# Substitutions in a minibinder against Regulator of G-protein signaling 13

The target was Regulator of G-protein signaling 13.

Target sequence: MSRHICWICKLCRDESKRLPSNLTLDEVLKWAQSLESLMATKYGPIVYTAYLKLEHSDENIKFWMACETYKKIASRRGRISRAKKLYNIYIQPQSPREINIDSTTREAIIKSIREPTQTCFEEAQKIVYMHMEMDSYPRFLKSEMYQQLLKTVQSQSS

Starting binder sequence: MSKEEIMKLEYEFEIRRYGKGIKVLERILEELDREYDEAGGKSKEALEAAEMLEYLLYTHYKLRDWWKRQLREVRKVLA

Predicted complex (target, then binder):
Amino acid sequence: MSRHICWICKLCRDESKRLPSNLTLDEVLKWAQSLESLMATKYGPIVYTAYLKLEHSDENIKFWMACETYKKIASRRGRISRAKKLYNIYIQPQSPREINIDSTTREAIIKSIREPTQTCFEEAQKIVYMHMEMDSYPRFLKSEMYQQLLKTVQSQSS
Amino acid sequence: MSKEEIMKLEYEFEIRRYGKGIKVLERILEELDREYDEAGGKSKEALEAAEMLEYLLYTHYKLRDWWKRQLREVRKVLA
């Protein structure tokens, strides 16, 4: 086991203990306005990802977040390395976290993977976002996790 | 120093701290990606660690951008 893996697990435990003692009613209400509004808040992505993890269905949000960081890569070598990783984890048939996309979108990624642009995953990213908007995001808003958080921050009148 | 000048210095410090964290996370993620490939894509532990690093990297970018927005507001007051 790599020492990096042990150090990373320690950091992740510390992050989860920092979940949101200062969460406000205003922020929790913004989460219900739209998935876009949720993802734009400070704590929305954290709480929504935790919900999806409990349902064992977090490949869409993981891919979506990885695409956001991928777009920030300036170097050609870094883009090539990262794009190959995203393909192997999320795009390749029977990959460990395969996302649900159509064959046309998959083939476009395959054609571009040797010299990937900053935008080569954008269509796939839109598709997984749409899947979340239509399915897991409405379910999150009805979930015990969201409803209990809403009640908690309402009682605090922050 | 004024309250706003103290806030400005605090916000600038947070931006630098997240920036340094992003650089470290990106380096470690590249190393983990190499280890995963060298294991033939069969290390569940390496995959899970890389996924945690991707999450941390995303949240670090989001928090740095959030602090940058706070800094812009304080600078308007000081101008």

All structures and binding effects described here were predicted by computation, and none should be taken as an experimental result.

## Central helix 2 and the neighboring stretch of helix 1

Step 1, Leu57Thr, was predicted to weaken binding. Both side chains rested against target Thr69 from binder helix 2, although binder Ile28 lost its contact with target His4 in the variant. The shorter, more polar threonine may have covered this spot less well than leucine. The starting design remained the parent sequence.

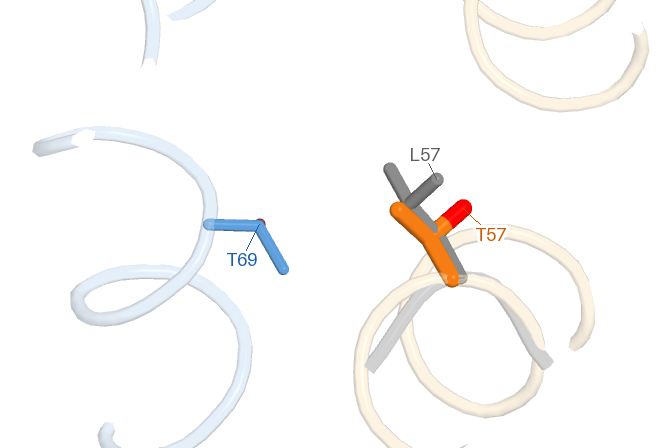
Leu57Thr beside target Thr69, with the old side chain in gray, the new one in orange and the target in blue. The close-ups each come from a single predicted structure, whose polar contacts are dashed; the text goes by what most predictions agree on, which may be fewer bonds.

In step 2, Leu29Asp/Tyr58Ile was expected to hurt. In the parent sequence, binder Leu29 lay against target Arg82, and binder Tyr58 sat among target Pro45, Trp64, Met65 and Glu68. The variant could not be placed reliably on the target, so its contacts offered no explanation. Neither substitution was kept.

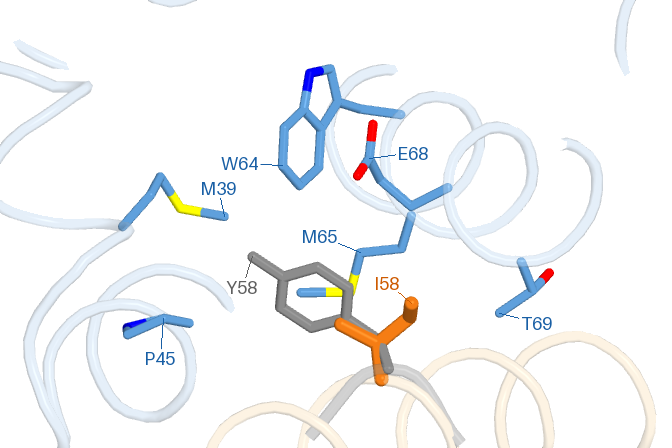
Tyr58Ile with target Met39, Pro45, Trp64, Met65, Glu68 and Thr69.

Step 3 introduced Leu53Ala, and the variant was predicted to bind more tightly. Leucine on helix 2 had pressed against target Ile8, whereas alanine only grazed it. The reduced contact did not itself explain the gain, but a small, helix-favoring residue may have let the surrounding surfaces fit more comfortably. This variant became the parent sequence.

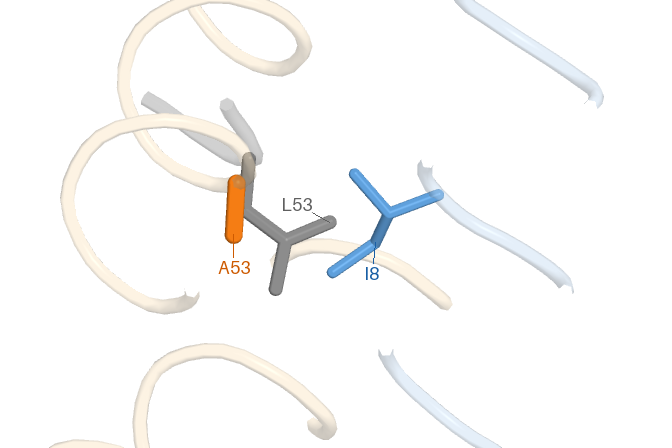
Leu53Ala next to target Ile8.

Glu31Met/Tyr36Glu, in step 4, was predicted to bind much more weakly. On helix 1, methionine kept Glu31's contact with target His4 but lost the hydrogen bond. Binder Tyr36 had only brushed target Pro96, and its replacement formed a salt bridge with target Lys85. Meanwhile, binder Leu29 and Asp33 stopped packing against target Arg82 and Lys85, respectively. The new charge pair apparently did not offset the losses, though neither substitution could be blamed alone. Both were dropped.

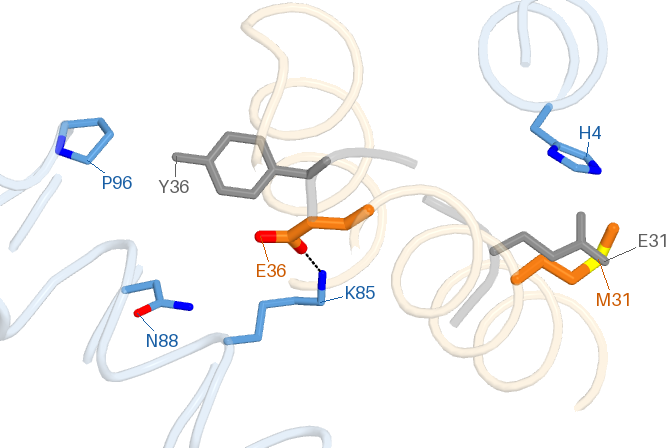
Glu31Met/Tyr36Glu with target His4, Lys85, Asn88 and Pro96.

Step 5, Tyr61His, left predicted binding about the same. Tyrosine on helix 2 touched target Thr69 and Lys72, while the smaller histidine ring reached only Lys72. That suggested the contact with Thr69 from this position mattered little. The parent sequence kept Tyr61.

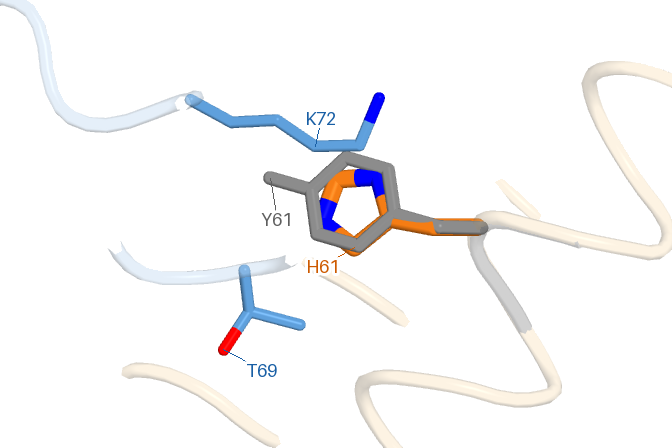
Tyr61His near target Thr69 and Lys72.

For step 6, Ile28Tyr/Glu51Gln, the prediction was weaker binding. Binder Ile28 had lain against target His4 and Trp7; tyrosine traded Trp7 for Ile8 and hydrogen-bonded to the His4 backbone, while binder Glu31 lost its own bond to His4. At binder position 51, salt bridges to target Lys62 and Arg97 gave way to hydrogen bonds with target Tyr90 and Arg97. Either the bulkier ring or the missing charge could have been responsible, and the pair was set aside.

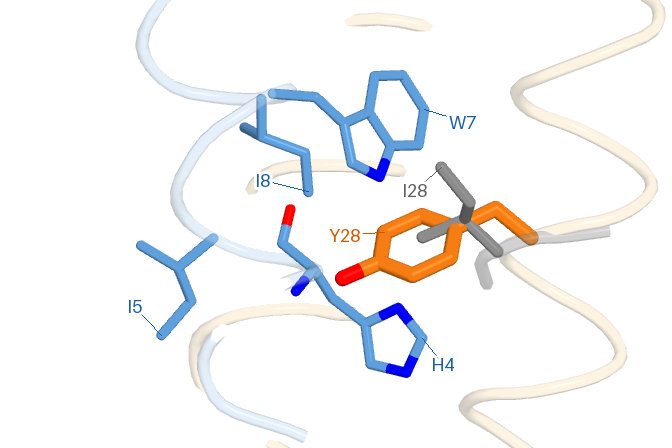
Ile28Tyr among target His4, Ile5, Trp7 and Ile8.

## Around target Met65 and Thr69

Tyr55Thr, in step 7, was expected to make little difference. Tyrosine on helix 2 touched target Thr49 and Met65, and threonine retained only Met65. A hydrogen bond to the backbone of target Met39 passed from binder Lys62 to binder Tyr58, which also gained packing there. This rearrangement may have compensated for the missing ring. Tyr55 stayed in the parent sequence.

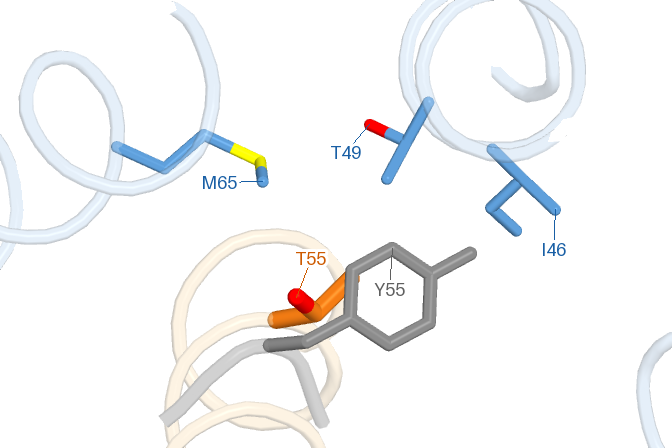
Tyr55Thr with target Ile46, Thr49 and Met65.

Step 8 tested Leu57Gln, which was predicted to bind more weakly and was not kept. Glutamine left target Thr69 and hydrogen-bonded to target Arg82. Arg82 gained a salt bridge with binder Glu26 but lost its bridge to binder Asp33 and its packing with binder Leu29. Binder Glu54 also lost its hydrogen bond to Thr69. Together with step 1, this suggested that position 57 was better served by leucine's nonpolar surface than by a polar group.

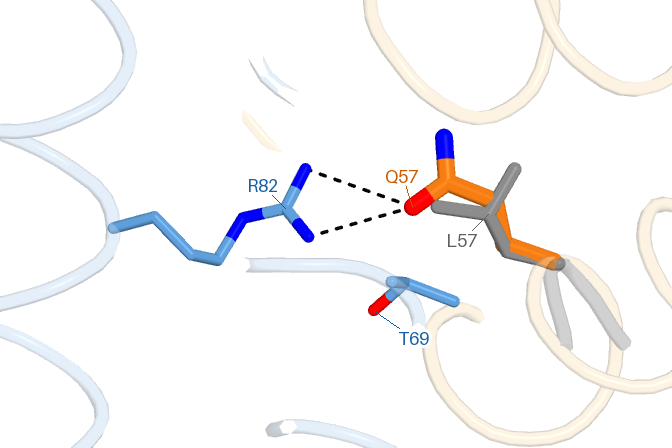
Leu57Gln with target Thr69 and Arg82.

In step 9, Val24Tyr/Tyr58Gly was expected to hurt badly. Either side chain at binder position 24 rested on target Trp7. Binder Tyr58, however, had spanned target Pro45, Trp64, Met65, Glu68 and Thr69, and glycine made only glancing contact with the methionine and threonine. Removing the ring and placing flexible glycine in a helix was a plausible cause, although it was not tested alone. The parent sequence was unchanged.

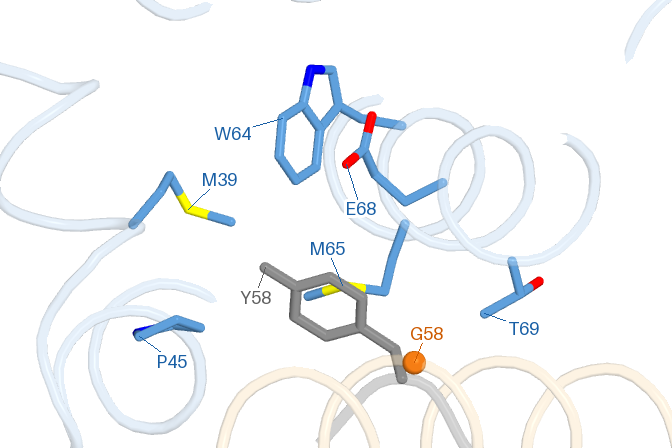
Tyr58Gly with target Met39, Pro45, Trp64, Met65, Glu68 and Thr69.

## Helix 1 and the target's charged patches

Step 10, Arg17Tyr/Leu29Pro, gave far weaker predicted binding and was discarded. Binder Arg17 had sat near the like charge of target Arg18, and tyrosine instead hydrogen-bonded to target Glu15. Proline replaced Leu29's packing against target Arg82 with faint contact at Arg82 and Lys85. Because proline lacks the backbone hydrogen-bond donor that a helix needs, distortion of helix 1 was a reasonable but unisolated explanation.

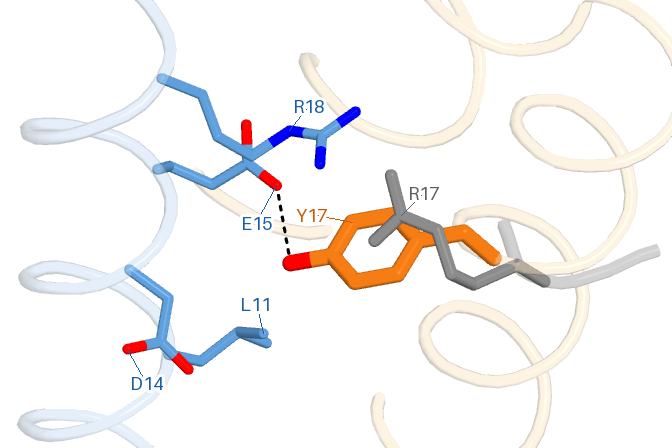
Arg17Tyr near target Leu11, Asp14, Glu15 and Arg18.

With Tyr18Lys/Glu31Asn in step 11, predicted binding hardly moved. Binder Tyr18 had hydrogen-bonded to target Glu15 and Arg18. Lysine formed a salt bridge with the first but brought positive charge close to the second, effects that may have cancelled. Binder Asn31 still touched target His4, without glutamate's hydrogen bond. Neither substitution was carried forward.

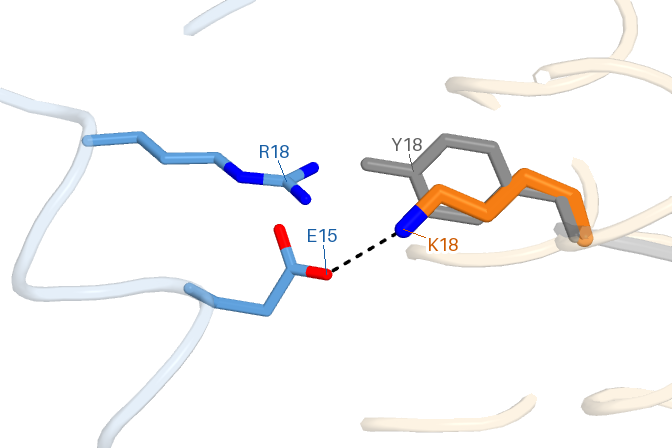
Tyr18Lys beside target Glu15 and Arg18.

Step 12, Tyr36Phe/Trp67Tyr, was expected to help. Where binder Tyr36 had skimmed target Pro96, phenylalanine settled against target Lys85 and Ile89, whose hydrocarbon portions suit a nonpolar ring. On helix 2, Trp67 had scarcely reached target Lys42, while tyrosine both lay against it and hydrogen-bonded to it. Either substitution or both could have supplied the gain, which came despite a lost salt bridge between binder Glu51 and target Lys62. Both entered the parent sequence.

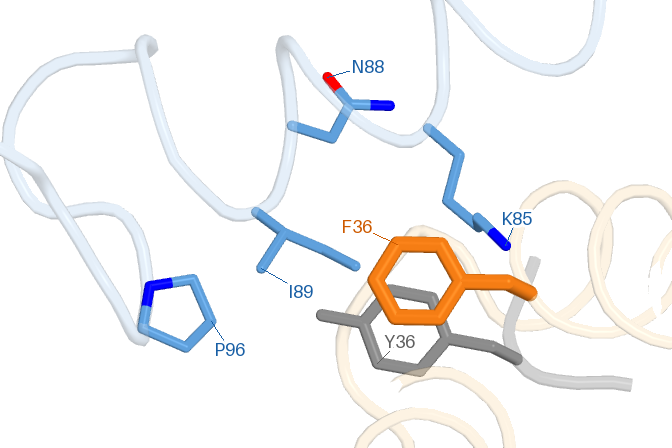
Tyr36Phe with target Lys85, Asn88, Ile89 and Pro96.

## The aromatic residues of helix 2

The step 13 variant, Tyr55Val, was predicted to bind much more weakly and was dropped. In this parent sequence, Tyr55 contacted target Ile46, Thr49, Lys62 and Met65, of which valine kept only Met65. Size alone could not explain the result, since similarly sized threonine had been tolerated in step 7. The ring may have mattered more in the newer parent sequence, or a hydroxyl may have been useful here; the contacts did not settle this.

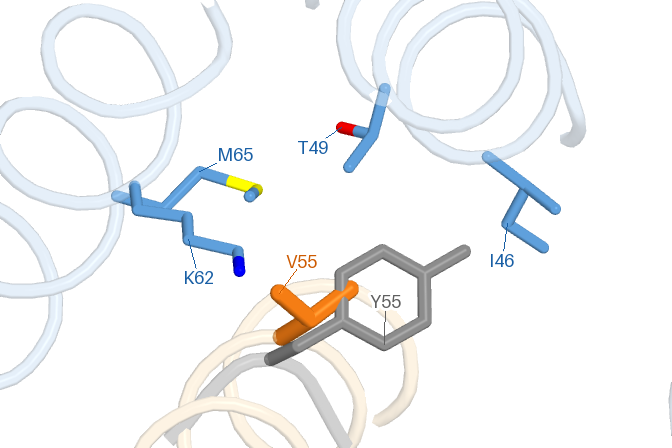
Tyr55Val among target Ile46, Thr49, Lys62 and Met65.

Step 14 combined Tyr55Ser/Tyr58Ile, with a large predicted loss of binding. Serine hardly reached target Met65. Isoleucine touched target Met65, Glu68 and Thr69 but gave up Tyr58's contact with target Trp64. Binder Glu54 also lost its hydrogen bond to Thr69 and its salt bridge to target Arg82. Removing both rings probably loosened the middle of the interface, and the parent sequence kept its tyrosines.

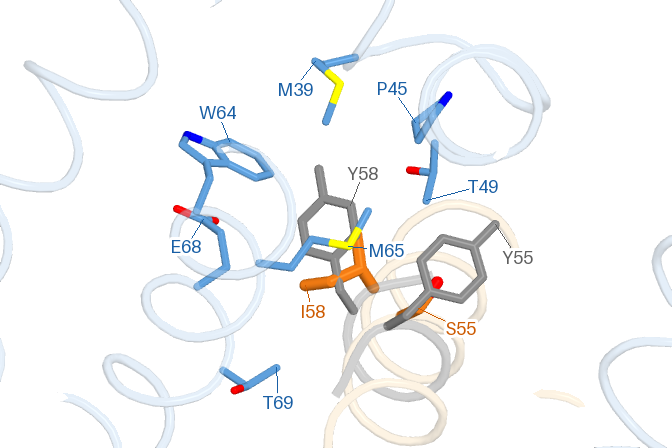
Tyr55Ser/Tyr58Ile with target Met39, Pro45, Thr49, Trp64, Met65, Glu68 and Thr69.

Trp66Tyr was expected to hurt in step 15. Both rings lay against target Lys42, and no other contact changed, so the contacts left the result unexplained. Tryptophan's broader face may have covered the lysine more fully. Trp66 was retained.

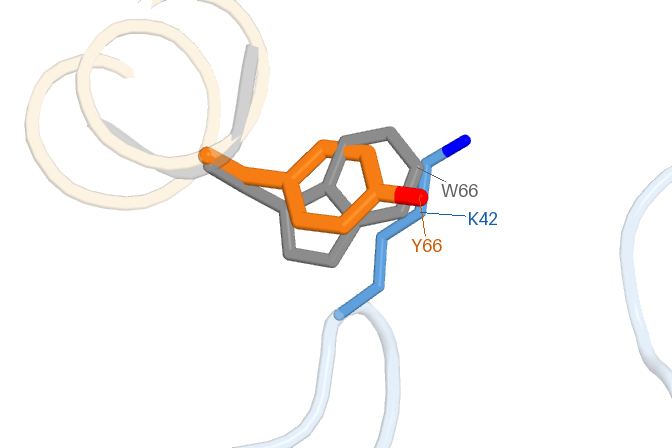
Trp66Tyr next to target Lys42.

## Around target Arg82, Lys85 and the Lys42 loop

Step 16, Leu29Glu/Met52Ile, was predicted to bind about as tightly as the parent sequence. Binder Leu29 was by now only lightly touching target Arg82 and Lys85; glutamate packed against the arginine and formed a salt bridge with the lysine. Isoleucine kept Met52's contact with target Ile8 but lost target Cys12. A gain and a loss may have balanced, or both may have been minor. The pair was not adopted.

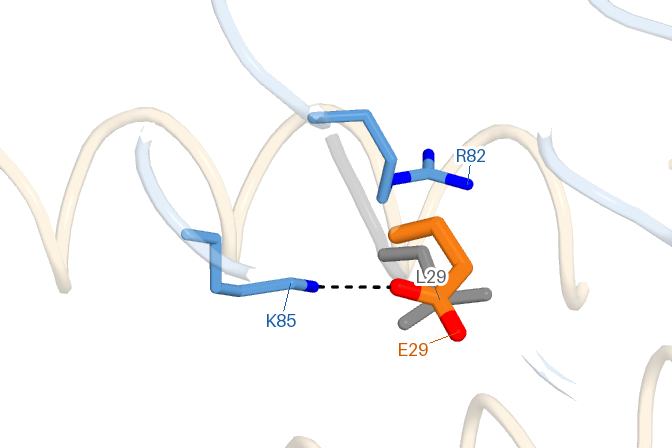
Leu29Glu beside target Arg82 and Lys85.

In step 17, Asp33Leu/Glu54Asp was expected to hurt severely. Binder Asp33 and Glu54 had each formed salt bridges with target Arg82 and Lys85. Leucine preserved the packing at position 33 but had no charge. The shorter Asp54 still touched target Ala66 and hydrogen-bonded to target Thr69, yet bridged to neither basic residue. Losing this network probably drove the decline, despite a new bridge from binder Asp37 to Lys85, though each substitution's share was unknown. Both were rejected.

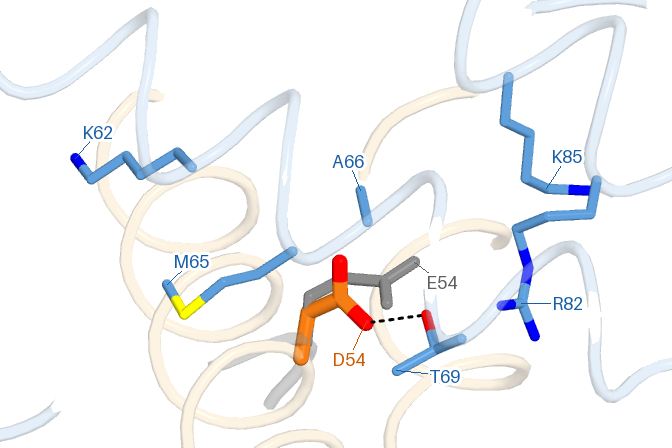
Glu54Asp with target Lys62, Met65, Ala66, Thr69, Arg82 and Lys85.

Step 18 introduced Lys62His, which was predicted to bind more tightly. The binder's lysine on helix 2 had hydrogen-bonded to the backbone of target Met39 and touched target Ala40. Histidine instead bonded to the backbone of target loop residues Thr41 and Lys42 and rested against target Pro45, while binder Arg69 gained a hydrogen bond to the Ala40 backbone. A compact ring able to donate and accept hydrogen bonds seemed to suit this loop, and the substitution was kept.

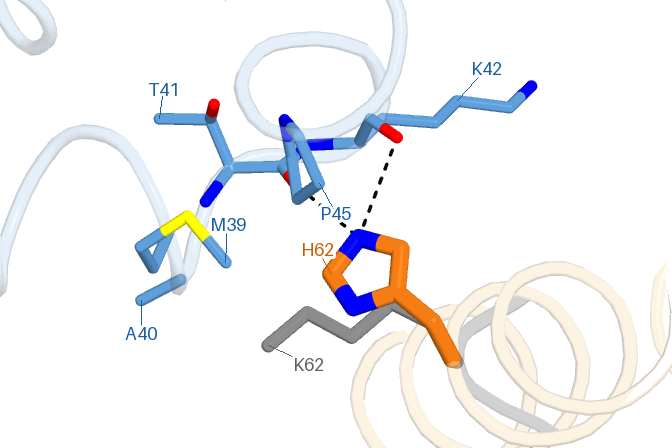
Lys62His with target Met39, Ala40, Thr41, Lys42 and Pro45.

## The whole interface

The best design of the series carried Tyr36Phe/Leu53Ala/Lys62His/Trp67Tyr. It was predicted to bind far more tightly than the starting design, and its interface was modelled with confidence.

Final binder sequence: MSKEEIMKLEYEFEIRRYGKGIKVLERILEELDREFDEAGGKSKEALEAAEMAEYLLYTHYHLRDWYKRQLREVRKVLA

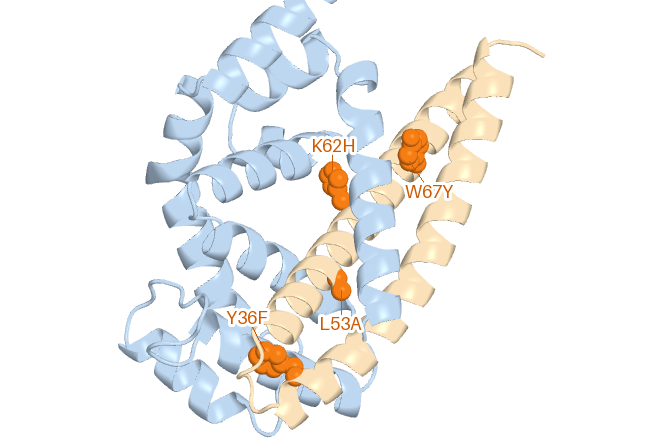
The final complex, with the target in pale blue, the binder in pale orange and the side chains that differ from the start as orange spheres.

On binder helix 2, the predictions favored tyrosines at positions 55 and 58 around target Met65, leucine at 57 against target Thr69, and a small alanine at 53 opposite target Ile8. Support for Tyr58 came only from paired substitutions, and position 55 tolerated threonine in an earlier parent sequence. At the target's Lys42 loop, the preferred binder residues were His62 and Trp66. Binder Tyr67 was favored jointly with Phe36, whose ring lay against target Lys85 and Ile89.

The predictions also favored keeping the binder's acidic pair, Asp33 and Glu54, opposite target Arg82 and Lys85. Binder Ile28 against target His4 and Trp7, together with Glu51 near target Arg97, was preferred to the alternative pair tested. There was more latitude at binder position 61, and in the paired substitutions at 18 and 31 and at 29 and 52.

The changes to avoid, on these predictions, were polar residues at binder position 57, valine at 55 and a smaller ring at 66. Paired substitutions also argued against removing the ring at 58, disrupting the acidic pair, or placing proline or glycine within the helices. A new hydrogen bond or salt bridge was not enough to improve predicted binding in several variants that gave up existing packing or charge pairs.